User: The target is a peptidase C39 domain-containing protein from Betaproteobacteria.

Target sequence: MATIPSAVNQTQAIQPAFKRVQQAVDHDCAFACIAMIVSKSLDDVMQVAIDKFGHPANGPYYVTEEMINKILAHYGFVSTIYKEVETGLVDIHNVAIVMVDYDPETEIGRHAIFVRDKTNAKQPIEYMIDPAYWITPAQYVRTDFQTLIPAWFIGVTPMNRISAKS

Starting minibinder sequence: MDKEKTRAKFKEKMKRYSLSLFIEQVIRLFEKYLEKNGIESKELDEILEEMEILSDETNGKISNEENKKRFFKLIDKFLDILEKVEQ

Folding the sequences together gives this model.
Amino acid sequence: MATIPSAVNQTQAIQPAFKRVQQAVDHDCAFACIAMIVSKSLDDVMQVAIDKFGHPANGPYYVTEEMINKILAHYGFVSTIYKEVETGLVDIHNVAIVMVDYDPETEIGRHAIFVRDKTNAKQPIEYMIDPAYWITPAQYVRTDFQTLIPAWFIGVTPMNRISAKS
Amino acid sequence: MDKEKTRAKFKEKMKRYSLSLFIEQVIRLFEKYLEKNGIESKELDEILEEMEILSDETNGKISNEENKKRFFKLIDKFLDILEKVEQ
Repeated sequence: MATIPSAVNQTQAIQPAFKRVQQAVDHDCAFACIAMIVSKSLDDVMQVAIDKFGHPANGPYYVTEEMINKILAHYGFVSTIYKEVETGLVDIHNVAIVMVDYDPETEIGRHAIFVRDKTNAKQPIEYMIDPAYWITPAQYVRTDFQTLIPAWFIGVTPMNRISAKS
Repeated sequence: MDKEKTRAKFKEKMKRYSLSLFIEQVIRLFEKYLEKNGIESKELDEILEEMEILSDETNGKISNEENKKRFFKLIDKFLDILEKVEQ
């Protein structure tokens, strides 16, 4: 049963829908986000990227949009291209990998996951799960959207084709 | 590039990142500045390389005050040399 905080007022602790996966280094935050969504370890996701999709095994390489899409598809998920957040949180899919702490001058940011939980349709709950290794360990569920601002997102949806008639 | 304003901006931004990710942000900003202004300097490039080494050393680790001080010394050195080159 999901906790129901308002966007303005927090009344209860949020129970996140995904088990947090912490990133190990700066450049693997996207892999950690994928790992949370697909319920795998960071190492499992990184190994798929290396073995199946040619991600470099060493060195500080950022994870591309194409790599994110390919890995998610490997695990049975459909994903969008990067889309800019234009209006606000309403633009973002119910589950998404979001780019936060984005500086348009450097074009460098980082990733977290965004979740909109509609278990209670009258009070949907919006939060992020932050994989950053440098934040306070107990505070990885984030609702401070005025500080940790999603600038871009990749929407993620389970692929229904596998469940099609046999 | 105003040294005091640059230092203040960097201190505030550093609160949001790991030290190593912040170093990468700063390297990128300095590289873009040098390119935009047509500046070629072996000495400035060597400082950027020292920053990259520090970024690698600190990647995946909780930042400590000594490494932050090392980084700001590199920033100061870069900005001091940049001021001379731009004269």

Model: Every structure and binding outcome here comes from prediction, and none from measurement.

User: The first trial makes G60→E, K61→F and I62→V in a loop of the starting binder, our initial reference. G60's backbone hydrogen-bonds to target Y133, K61 grazes that tyrosine, and I62 rests against target W134. What happens?

Model: The modelled interaction gets much weaker. No reliable pose emerges, so the new contacts are unknown. The loop may need glycine's flexibility to reach target Y133, but the three mutations cannot be separated.

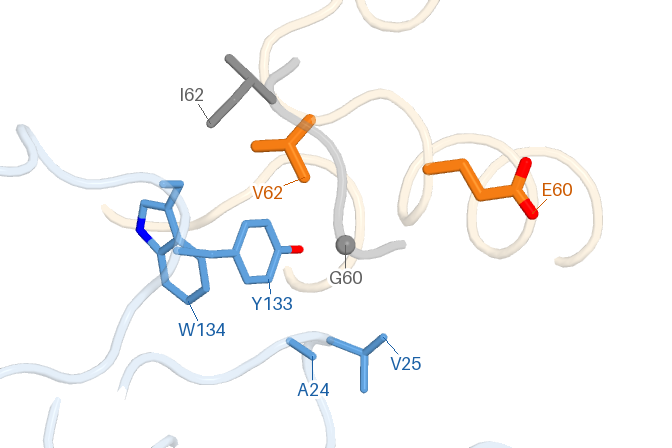
G60→E and I62→V overlaid on the reference pose, with old side chains gray, new ones orange, and target A24, V25, Y133 and W134 blue. Throughout, dashed lines are the polar contacts of just the one model drawn; some don't hold up in repeat predictions, and the text doesn't count them.

User: What about Q25→V in helix 2? The glutamine lies against target T106 and I108, hydrogen-bonding to the threonine and to the isoleucine's backbone.

Model: This is predicted to improve binding and becomes the reference. V25 gives up the hydrogen bonds and packs only against target I108, which suggests that a compact nonpolar group suits that hydrophobic side chain better than a flexible amide.

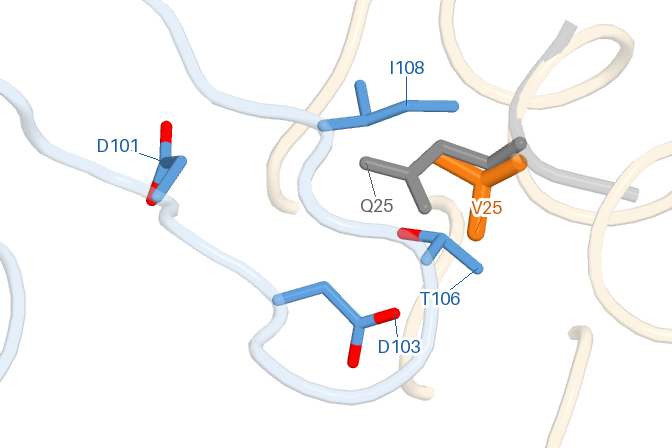
Q25→V with target D101, D103, T106 and I108.

User: Next come S20→V and L21→M in helix 2, with N59→Q in a loop. All three old residues hydrogen-bond to target D26, L21 through its own backbone.

Model: The variant comes out far behind in the prediction. V20 merely touches target D26, M21 shifts to target G109 and R110, and Q59 bonds to the target's D26 backbone and H27. Binder S18 loses target Y133, while binder K9 gains a salt bridge to target E105. Depriving the aspartate of hydrogen bonds is a plausible cost.

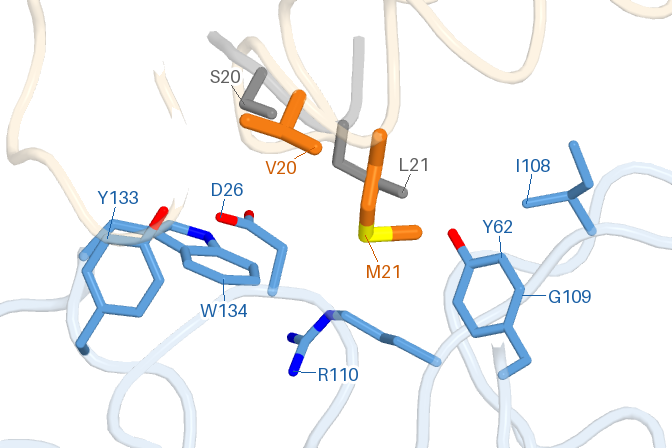
S20→V and L21→M with target D26, G109, R110 and Y133.

User: How do E24→V and L29→T fare in helix 2? E24 brushes target I108, and L29 sits against target E105 and T106.

Model: Together they are predicted to be advantageous, and both enter the reference. V24 still only brushes target I108, T29 makes just light contact with the leucine's partners, and binder S20 gains a hydrogen bond to target Y133. A smaller, polar residue may suit the area around target E105, though this trial isolates neither mutation.

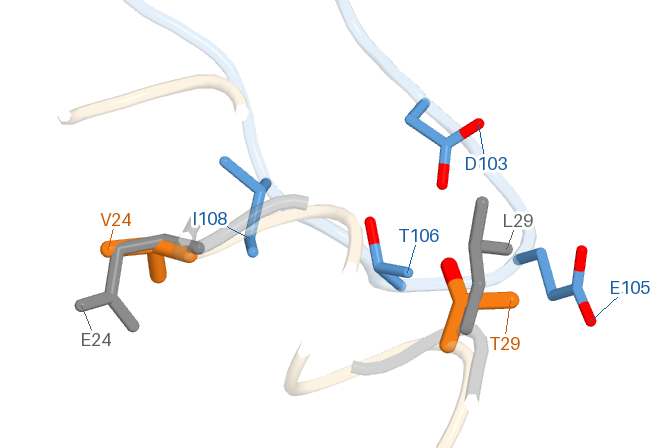
E24→V and L29→T with target D103, E105, T106 and I108.

User: And R16→V in helix 1, with V24→A? R16 lightly touches target D101, R110 and W134, while V24 skims target I108.

Model: The pair is predicted to impair binding. V16 no longer reaches target R110, A24 stays marginal, and binder S20 loses its bond to target Y133. Removing a positive charge near target D101 may contribute.

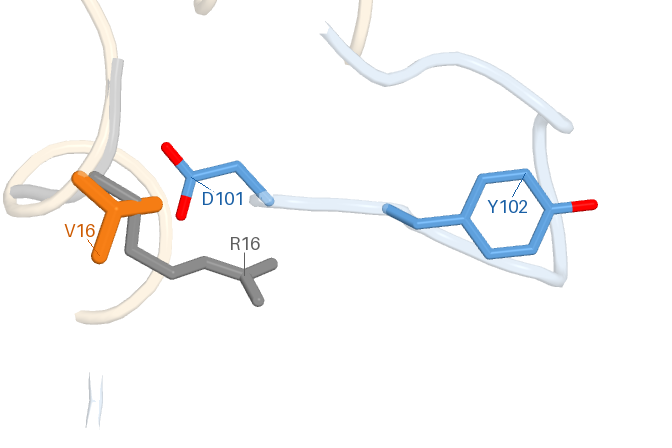
R16→V with target D101 and Y102.

User: Another trial combines K32→I in helix 2, N64→T in a loop and K68→T in helix 4. Only K32 has a consistent partner, packing against target E105.

Model: The modelled interaction gets stronger, so all three are carried forward. I32 covers target T106 as well as E105, and neither threonine engages the target. Broader packing is a possible reason, although indirect help from the threonines cannot be excluded.

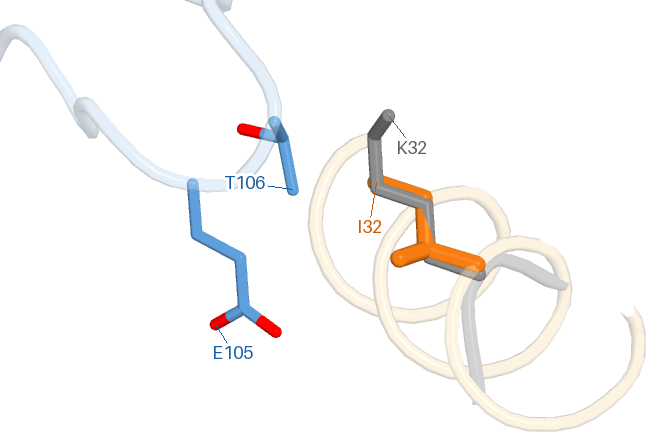
K32→I with target E105 and T106.

User: What follows from L21→W and V24→K? L21 lies against target D26 and R110, its backbone bonded to the aspartate, and V24 grazes target I108.

Model: This design comes out behind in the prediction. W21 keeps those contacts and adds target I108 and G109, K24 forms a salt bridge with target D26, and binder R16's backbone bonds to target W134. However, binder K13 loses its salt bridge to target D103. The larger side chains may nudge the binder out of its favored position.

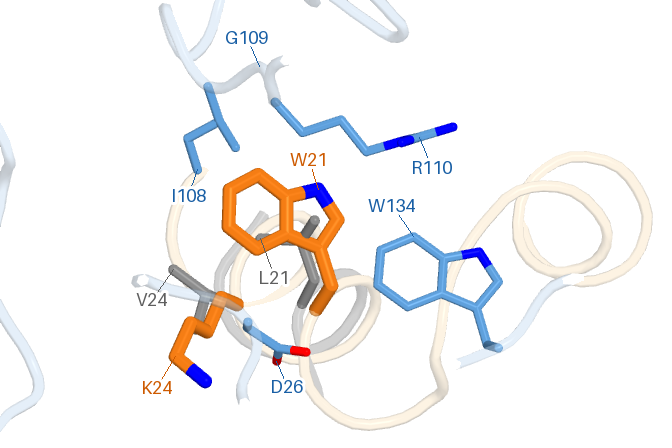
L21→W and V24→K with target D26, I108, G109 and R110.

User: Consider R16→K, S18→D and T29→Q. R16 now rests on target D101, and T29 skims target T106. S18, in a loop, hydrogen-bonds to target D26 and Y133 and nestles against target Y133 and W134.

Model: The combination is predicted to be severely damaging, leaving no dependable pose. S18→D is a reasonable suspect, since it replaces a hydrogen-bond donor with a negative charge beside target D26, but the other mutations may share the blame.

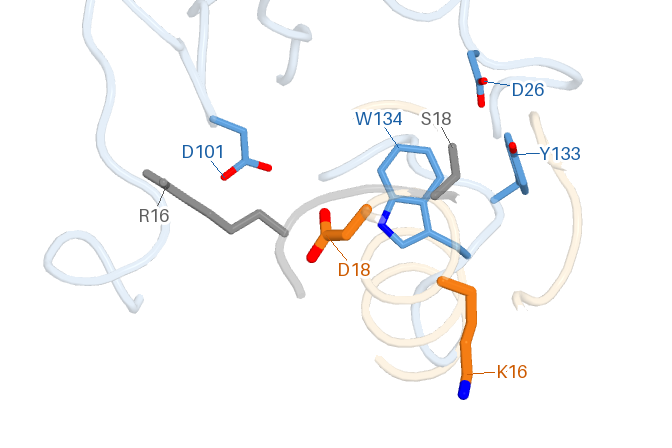
S18→D and R16→K overlaid on the reference pose, with target D26, D101, Y133 and W134.

User: What does D56→G do? This helix 3 aspartate has no lasting contact with the target.

Model: It is predicted to be tolerated, with no real gain, and the reference stays. Glycine makes no lasting contact either, consistent with a position that contributes little to the interface.

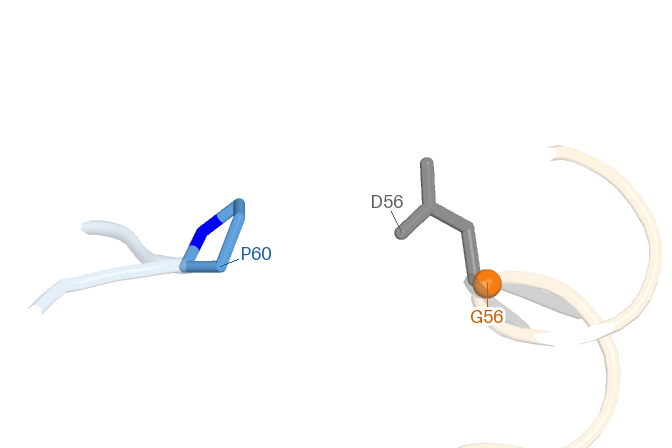
D56→G with target P60.

User: Now take K9→R in helix 1, with I62→L. In the reference, K9 just reaches target E105, and I62 only brushes target Y133 and W134.

Model: The prediction comes out about level, so neither is kept. L62 settles against target W134, while R9 has no steady partner. A small gain and loss may cancel, or both may be unimportant.

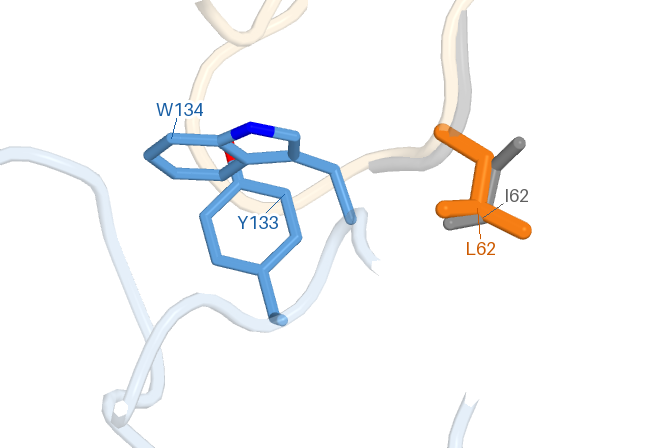
I62→L with target Y133 and W134.

User: How about V24→I, N59→K and I62→V? N59 packs against target D26 and hydrogen-bonds to its backbone and to target H27. V24 grazes target I108, and I62 grazes target Y133 and W134.

Model: The modelled interaction gets weaker. K59 rests on target V25 without the asparagine's bonds, and I24 and V62 remain peripheral. Target D26 gains a bond from binder G60's backbone but loses those from binder S20 and L21, and that leucine also leaves target R110. Disturbing the network around the aspartate probably matters.

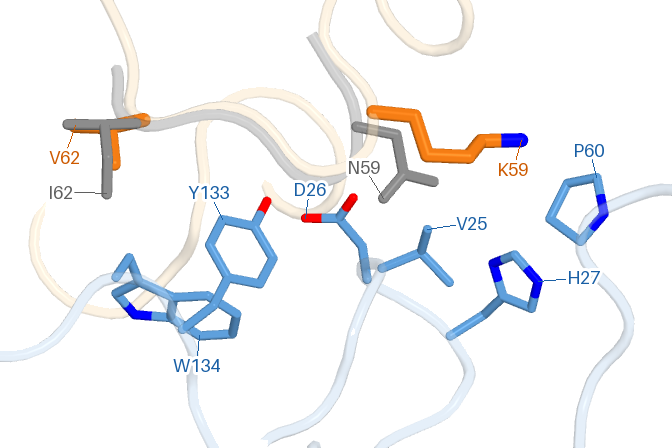
N59→K and I62→V with target V25, D26, H27, Y133 and W134.

User: What about L21→V alone? The leucine contacts target D26 and R110, with a hydrogen bond from its backbone to the aspartate.

Model: It is predicted to impair binding greatly. V21 still touches target D26 but loses both the hydrogen bond and target R110, although binder I62 gains packing on target Y133. Valine branches close to the backbone, which may distort how the start of helix 2 meets the aspartate.

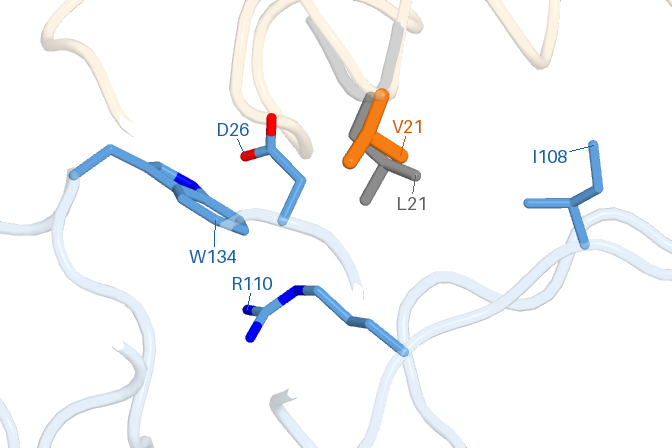
L21→V with target D26, I108, R110 and W134.

User: Next are A8→V in helix 1 and K84→P in helix 4. Neither old residue consistently touches the target.

Model: Predicted binding is essentially unchanged, and the reference stands. Neither replacement engages the target. Proline usually disrupts helices, but this one may be too near the chain's end to affect the interface.

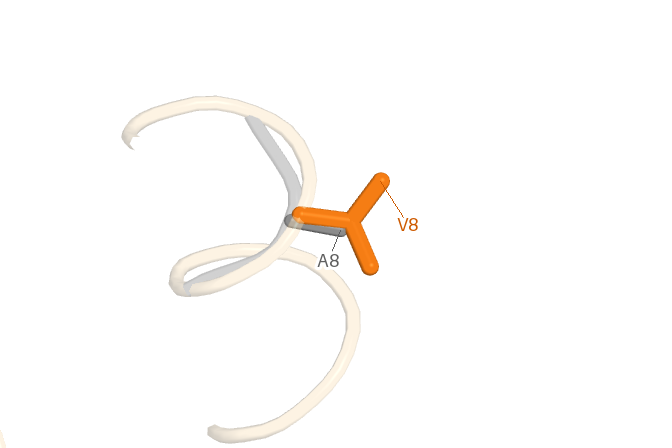
A8→V, with no target residue near enough to draw.

User: What happens with E12→L in helix 1, I62→L in the loop and F72→W in helix 4? I62 lightly contacts target Y133 and W134, and the others have no regular target partner.

Model: This variant comes out ahead in the prediction and becomes the reference. L62 packs against target W134, while L12 and W72 stay off the target. Binder K9 and K13 gain salt bridges to target E105, and binder L21 loses its packing on target R110. Since I62→L brings no gain alongside K9→R, indirect effects of the other mutations may matter, but the contacts do not settle the credit.

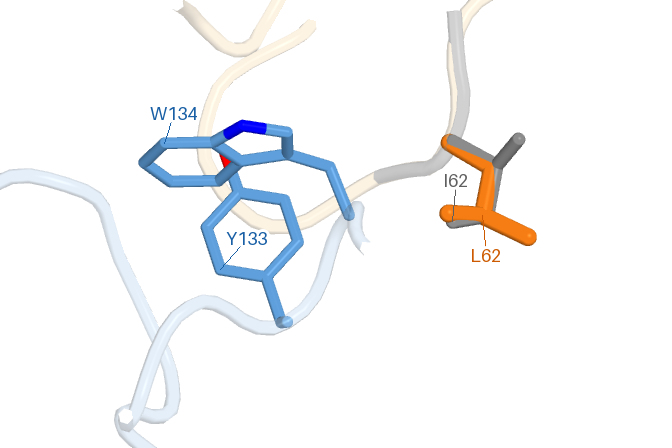
I62→L beside target Y133 and W134.

User: Then come K13→D, L21→W and I32→V. K13, in helix 1, forms salt bridges with target D103 and E105, L21's backbone bonds to target D26, and I32 leans on target T106.

Model: The modelled interaction becomes far weaker. D13 loses the bridges, W21 keeps its bond and spreads over target D26, I108, G109 and R110, and V32 moves to target E105. Binder R16 swaps packing for a salt bridge with target D101, binder K36 replaces K9 at target E105, and binder Y17 loses its bond to the target backbone. Repulsion between D13 and this acidic loop is a likely contributor.

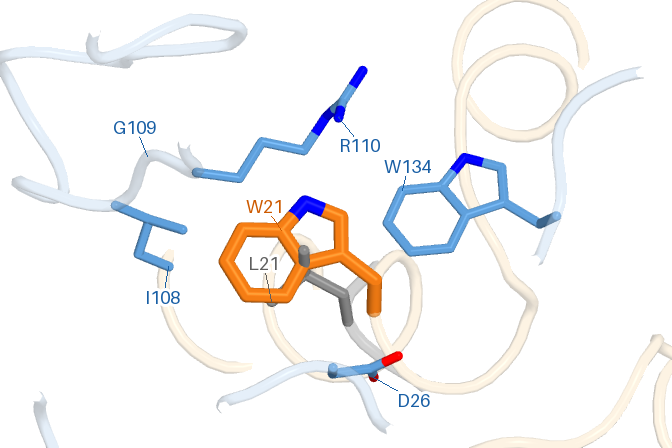
L21→W with target D26, I108, G109, R110 and W134.

User: What if T29→L restores the starting residue? The threonine only skims target E105 and T106.

Model: The reversal is predicted to be damaging. L29 packs against both residues, but binder K13 loses its salt bridge to target E105. Leucine may crowd that glutamate, which supports the idea that L29→T contributes to the earlier predicted gain.

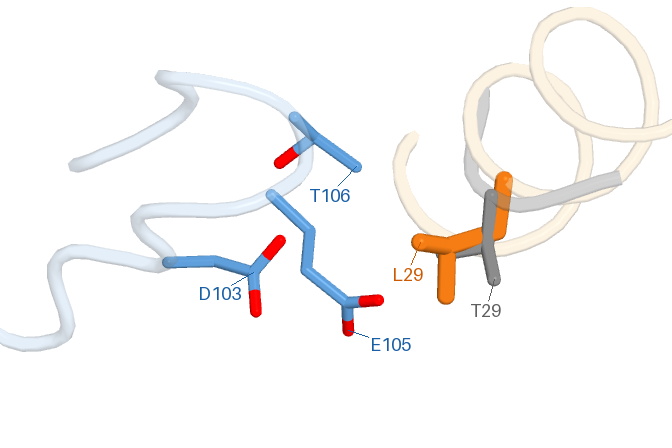
T29→L with target D103, E105 and T106.

User: How do R16→I, Y17→H and V25→I fare? R16 lies on target D101 and bonds through its backbone to target W134. Loop residue Y17 packs against target D101 and bonds to its backbone, while V25 meets target I108.

Model: They fall far behind in the prediction, with no trustworthy pose to inspect. Changing both residues that hold target D101 could explain this, though extra bulk at binder position 25 may also count.

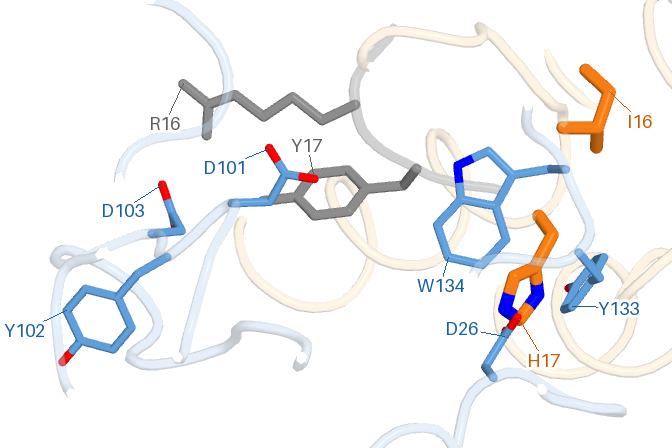
R16→I and Y17→H overlaid on the reference pose, with target D101, Y102, D103 and W134.

User: And K9→R with R16→V? K9 forms a salt bridge with target E105, while R16 has its packing on target D101 and its backbone bond to target W134.

Model: These mutations are predicted to impair binding sharply, and the binder cannot be placed with confidence. Every variant that replaces R16 does worse, suggesting that arginine suits the acidic surface, although it is never changed alone.

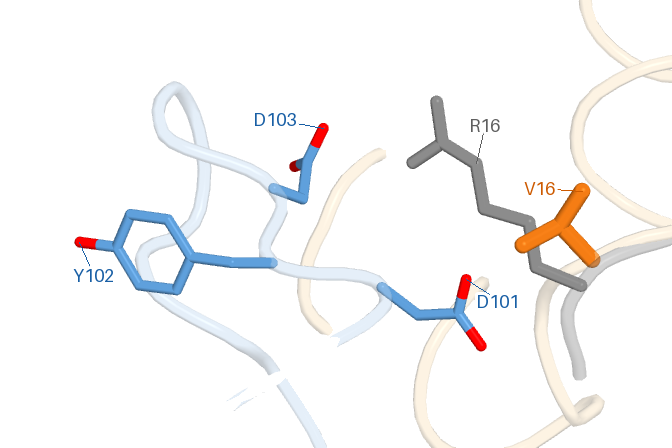
R16→V overlaid on the reference pose, with target D101, Y102 and D103.

User: Which design is best overall?

Model: It is the reference carrying E12→L, E24→V, Q25→V, L29→T, K32→I, I62→L, N64→T, K68→T and F72→W. It comes out far ahead of the start in the prediction, with a confidently modelled interface.

Its sequence: MDKEKTRAKFKLKMKRYSLSLFIVVVIRTFEIYLEKNGIESKELDEILEEMEILSDETNGKLSTEENTKRFWKLIDKFLDILEKVEQ

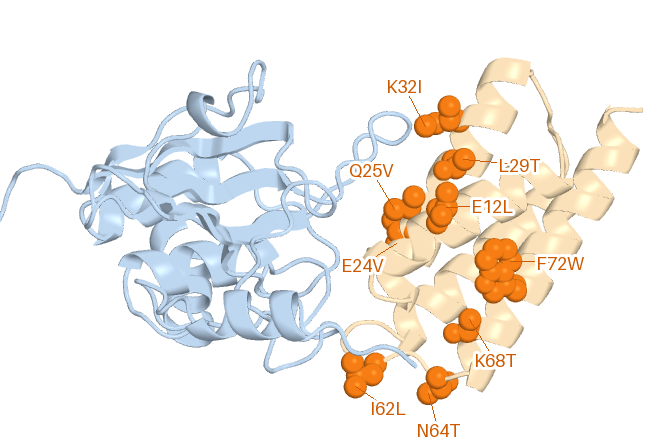
The whole final complex, with the target pale blue, the binder pale orange and side chains that differ from the start as orange spheres.

User: What does this target want from a binder?

Model: The predictions favor a hydrogen-bond network around target D26, supplied by the binder's small polar S18, S20 and N59 and the backbone of L21. Nearby, binder S18 and G60 bond to target Y133, and nonpolar L62 rests on target W134.

Along the target's acidic stretch of D101, D103 and E105, they favor positive side chains at binder positions 9, 13 and 16, with tyrosine at 17. Facing target T106 and I108, they favor compact, nonpolar V25 and small, polar T29, with binder R28 and I32 adding packing.

The clearest things to avoid in the binder are valine at 21 and a return to glutamine at 25 or leucine at 29. Combined mutations also argue, less directly, against acidic residues at 13, 18 or 60, tryptophan or methionine at 21, and replacing R16 or N59. Extra packing tends not to improve predicted binding when it comes at the expense of the hydrogen bonds to target D26 or binder K13's salt bridges.